Engineer: The target is the low molecular weight protein arginine phosphatase from Vallitaleaceae bacterium.

Target sequence: MKKIIFVCTGNTCRSPMAEKLGQMMAQEKKLKVLILSRGLSVSIEESAHERAIFAMKTYGLDLLTHRSTQFKNSDCSGKPLILAMTFQHKKALQKRYPEMNDNIFTLKEYAGESGDVSDPFGRSQAVYDQCAQEMSALLVKIFDKLQEELV

Starting binder: SEKEIEKLIKELEKYAKENPKDPMVKELIYVIYALRILLEDIKKGENEFEKYYKMALEIEKKVKKKGSKEIKKLVKEAVKLLDKYVKAAQ

Analyst: Every structure and every change in binding described here is predicted rather than measured.

Engineer: In helix 2's neighbor, helix 3, binder Lys51 lies against target Phe54 and forms a salt bridge with target Asp129. What does K51L do?

Analyst: It is predicted to weaken binding greatly, so the starting design remains the running best. No reliable bound structure emerges. The branched leucine may fit poorly where a long, flexible chain lay.

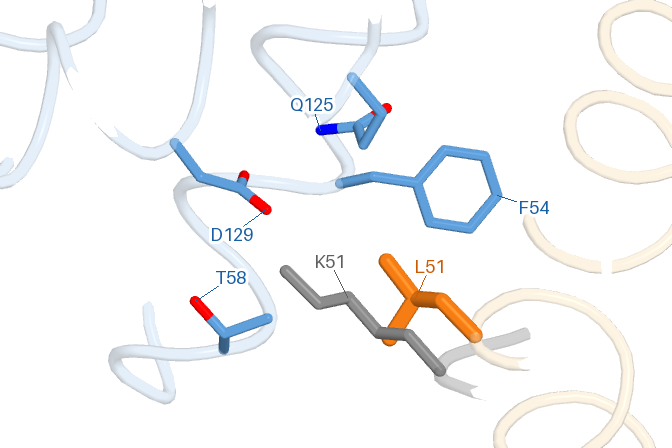
K51L near target Phe54, Thr58, Gln125 and Asp129, with the old side chain gray, the new one orange and target residues blue. These views use one predicted model apiece and draw its polar contacts as dashes; the text goes by what most predictions agree on, which may be fewer bonds.

Engineer: Binder Arg36, in helix 2, rests against target Glu50 and pairs with its charge. What about R36G?

Analyst: The calculation strongly disfavors it and cannot place the binder with confidence. Glycine removes the side chain behind both interactions, and its flexibility may also destabilize the helix.

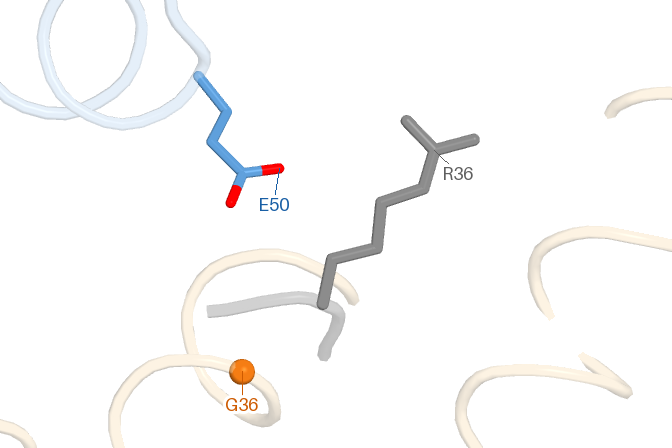
R36G beside target Glu50.

Engineer: One turn along, binder Glu40 forms a salt bridge with target Arg51. How does E40M fare?

Analyst: This variant is far less likely to bind, by the model, and its bound position is uncertain. Neutral methionine presumably cannot replace an acid as the arginine's partner.

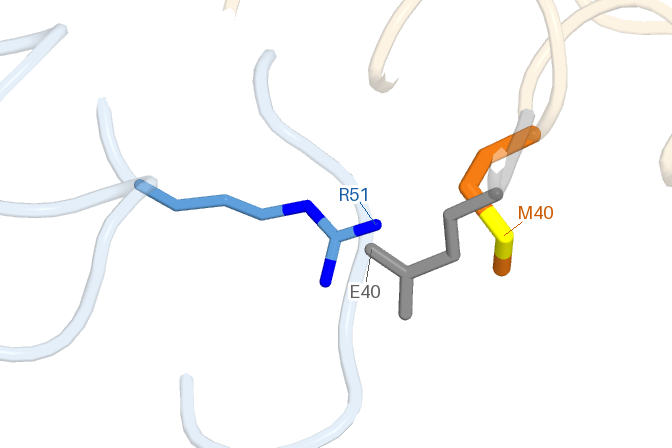
E40M beside target Arg51.

Engineer: Binder Lys44, also in helix 2, sits near the like charge of target Arg51. And K44R?

Analyst: Predicted binding is about the same, and the mutation is not kept. The arginine hydrogen-bonds to the backbone of target Gly122, but the two positive charges remain close.

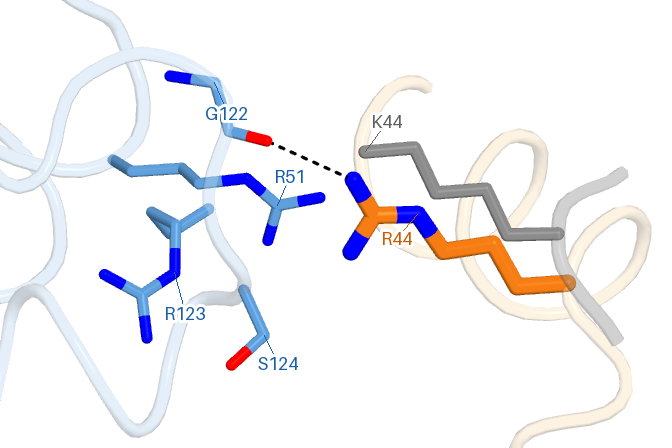
K44R with target Arg51, Gly122, Arg123 and Ser124.

Engineer: The adjacent binder Lys43 has no lasting contact with the target. Does K43R matter?

Analyst: It is computed to be neutral, so the starting design stays. Arginine makes no steady contact either, which probably explains the indifference.

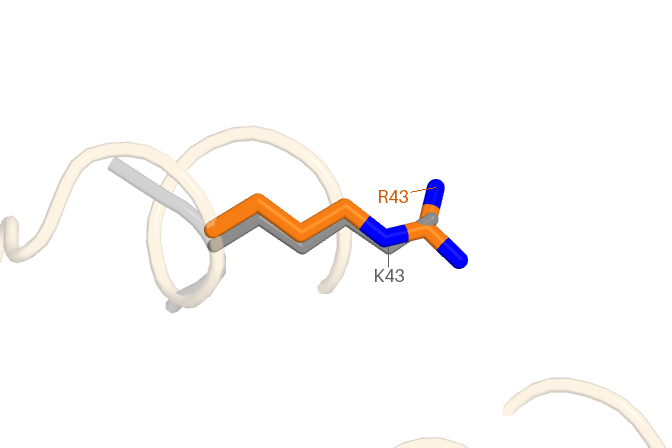
K43R, with no target residue close enough to draw.

Engineer: Back at binder Glu40, the partner of target Arg51, what does E40D do?

Analyst: It is predicted to boost binding greatly and becomes the running best. Aspartate keeps the salt bridge with one fewer methylene. Elsewhere, binder Glu46 now meets target Ser124, and binder Tyr52 meets target Gln125. The shorter acid may let the surfaces settle closer together.

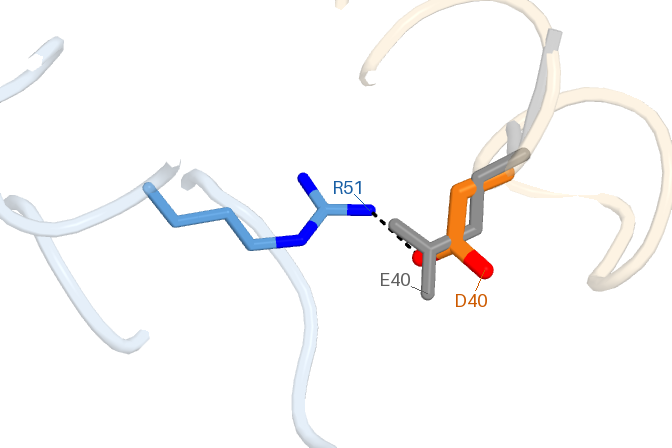
E40D beside target Arg51.

Engineer: In helix 2, binder Tyr30 lies against target Ile53, Lys57 and Leu64 and hydrogen-bonds to target Asp62. What about Y30F?

Analyst: It is computed to be unfavorable against the running best. The ring keeps its three packing partners, so the likely cost is the missing hydroxyl and its hydrogen bond.

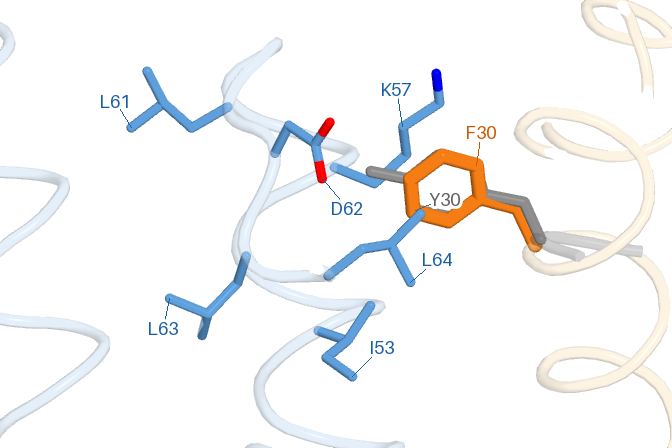
Y30F among target Ile53, Lys57, Asp62 and Leu64.

Engineer: Binder Ile37, on the same helix, touches target Glu50, Arg51 and Phe54. How does I37T do?

Analyst: It is predicted to diminish binding sharply, leaving no trustworthy bound structure. Threonine is smaller and polar, and probably covers the phenylalanine ring and the charged residues' carbon chains less well.

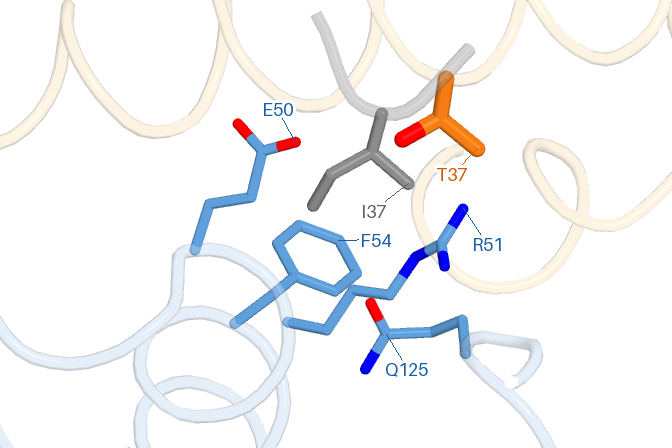
I37T with target Glu50, Arg51, Phe54 and Gln125.

Engineer: In helix 3, binder Tyr52 contacts target Phe54 and Gln125. What follows from Y52V?

Analyst: The calculation heavily disfavors it. Valine reaches only Phe54, while binder Glu46 loses target Ser124 and binder Lys51 loses target Phe54. The large ring seems to support the packing around it.

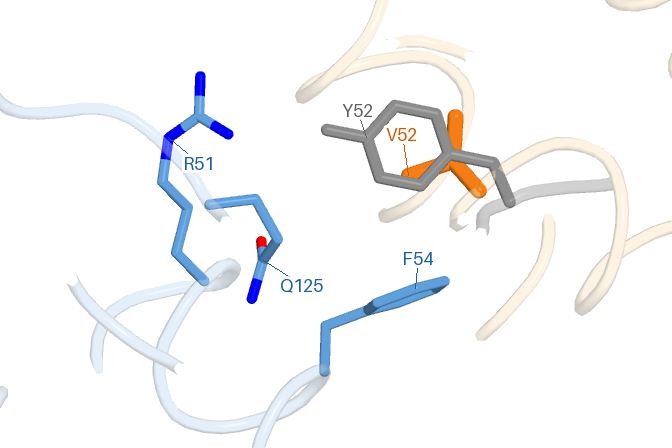
Y52V with target Arg51, Phe54 and Gln125.

Engineer: Binder Glu48, in a loop, only grazes target Gln125 and Ala126. And E48D?

Analyst: It is predicted to strengthen binding and joins E40D in the running best. The aspartate has no persistent target contact, and binder Lys44 loses a hydrogen bond to the backbone of target Gly122. The contacts do not explain this gain.

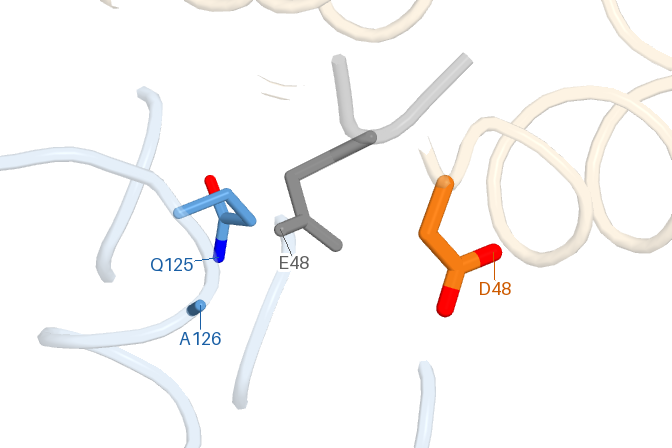
E48D near target Gln125 and Ala126.

Engineer: Binder Lys51 still touches target Phe54 and pairs with target Asp129. What does K51L do on this background?

Analyst: Again it is computed to be highly unfavorable. Leucine contacts target Phe54 and Thr58, without the salt bridge. Binder Lys44 regains its bond to target Gly122, and binder Ile37 loses target Glu50. Accommodating the branched side chain may shift the binder.

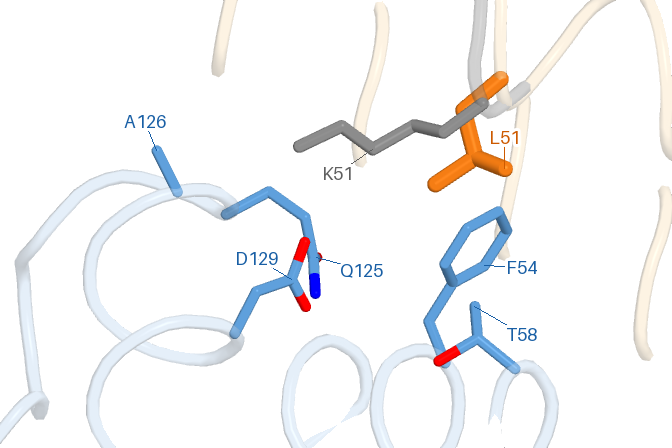
K51L with target Phe54, Thr58, Gln125, Ala126 and Asp129.

Engineer: Binder Tyr33, in helix 2, rests on target Glu50 and Ile53. What about Y33I?

Analyst: By the model, this variant is far more likely to bind, and it becomes the running best. Isoleucine keeps both partners, while binder Ile37 loses target Glu50. A compact hydrophobic side chain may fit better here, though the contacts alone do not show why.

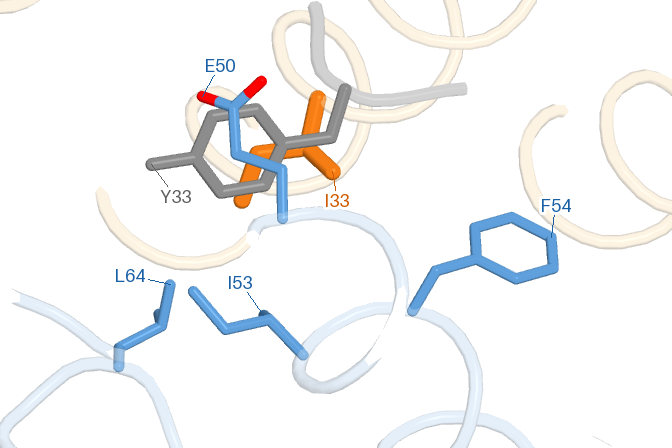
Y33I among target Glu50, Ile53, Phe54 and Leu64.

Engineer: Binder Asp41, in helix 2, makes another salt bridge with target Arg51. How does D41T fare?

Analyst: It is predicted to weaken binding greatly. Threonine still hydrogen-bonds to the arginine, and binder Arg36 gains packing against target Glu50, but a neutral hydroxyl is apparently a poor substitute for the negative charge.

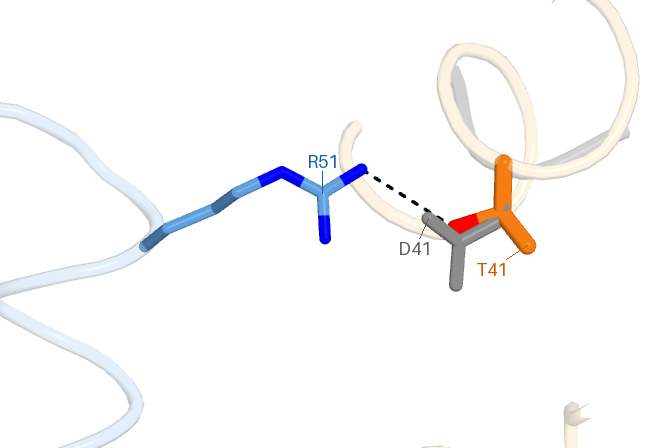
D41T beside target Arg51.

Engineer: What if binder Lys51, against target Phe54 and Asp129, takes the mutation K51R?

Analyst: Computed binding hardly changes, and the running best stands. Arginine keeps both interactions and also touches target Gln125 and Ala126, while binder Ala34 meets target Phe54. Another long, flexible side chain seems acceptable, but the added contacts bring no clear benefit.

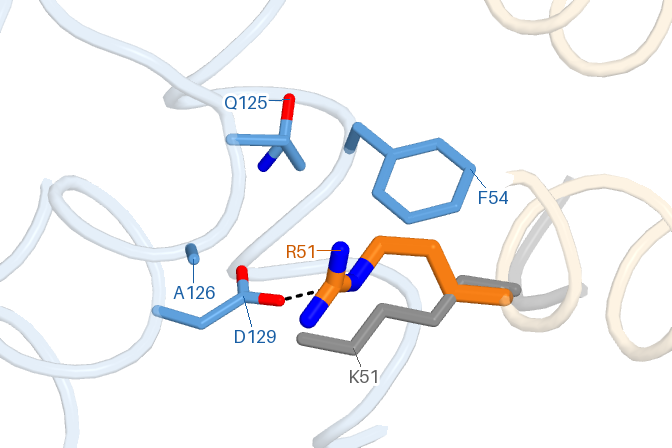
K51R with target Phe54, Gln125, Ala126 and Asp129.

Engineer: Binder Leu82, in helix 4, makes no stable contact with the target. And L82I?

Analyst: The calculation is indifferent, so leucine stays. Isoleucine does not engage the target either, and the conservative swap probably leaves the interface undisturbed.

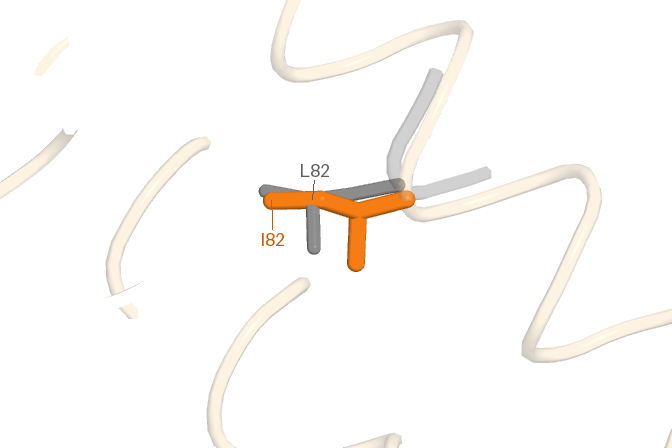
L82I, with no target residue near enough to show.

Engineer: And K51M, where binder Lys51 lies on target Phe54 and bridges to target Asp129?

Analyst: Predicted binding is essentially unchanged, and lysine stays. Methionine keeps the Phe54 contact without the salt bridge, so that charge pair appears dispensable. Since lysine, arginine and methionine are all tolerated, leucine's penalty more plausibly comes from its shorter, branched shape.

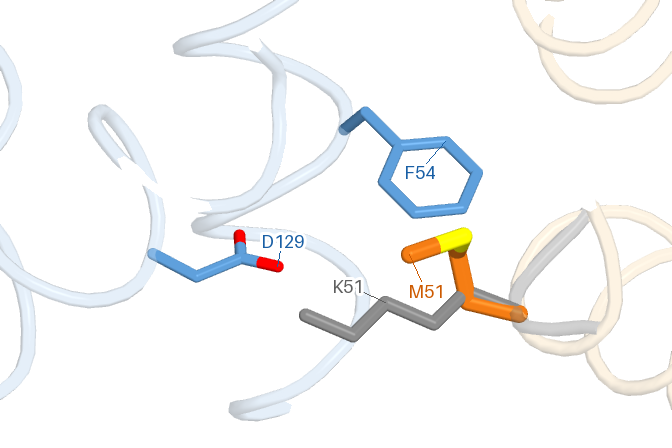
K51M with target Phe54 and Asp129.

Engineer: Which design is best overall?

Analyst: The one carrying Y33I, E40D and E48D. It is predicted to bind far more strongly than the start, with a confidently modelled interface.

Its sequence: SEKEIEKLIKELEKYAKENPKDPMVKELIYVIIALRILLDDIKKGENDFEKYYKMALEIEKKVKKKGSKEIKKLVKEAVKLLDKYVKAAQ

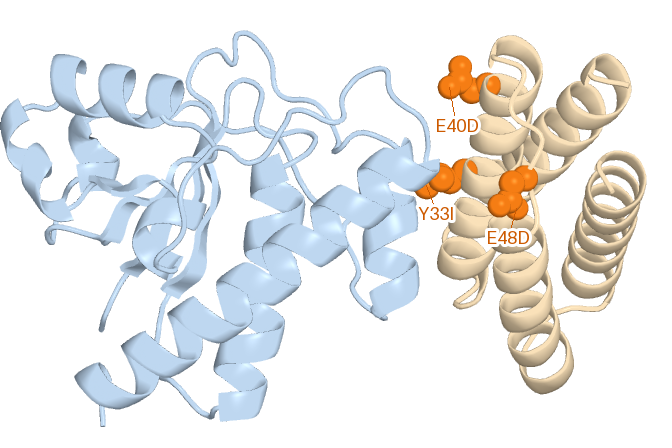
The final complex, with the target pale blue, the binder pale orange and the side chains changed by Y33I, E40D and E48D as orange spheres.

Engineer: What does this target want from a binder?

Analyst: The predictions favor two acids facing target Arg51, at binder positions 40 and 41, with aspartate preferred to glutamate at 40. They also favor keeping binder Arg36 opposite target Glu50.

Around target Ile53 and Phe54, they favor well-fitted packing from the binder: isoleucine at 33 and 37, a large ring at 52, and a long, flexible side chain at 51, charged or not. Binder Tyr30 contributes both its ring and a hydrogen bond to target Asp62. Aspartate is preferred at binder loop position 48, for no evident contact reason.

The binder changes to avoid, by these predictions, are neutral residues at 40 or 41, glycine at 36, a small polar residue at 37, leucine at 51, a small side chain at 52 and loss of the hydroxyl at 30.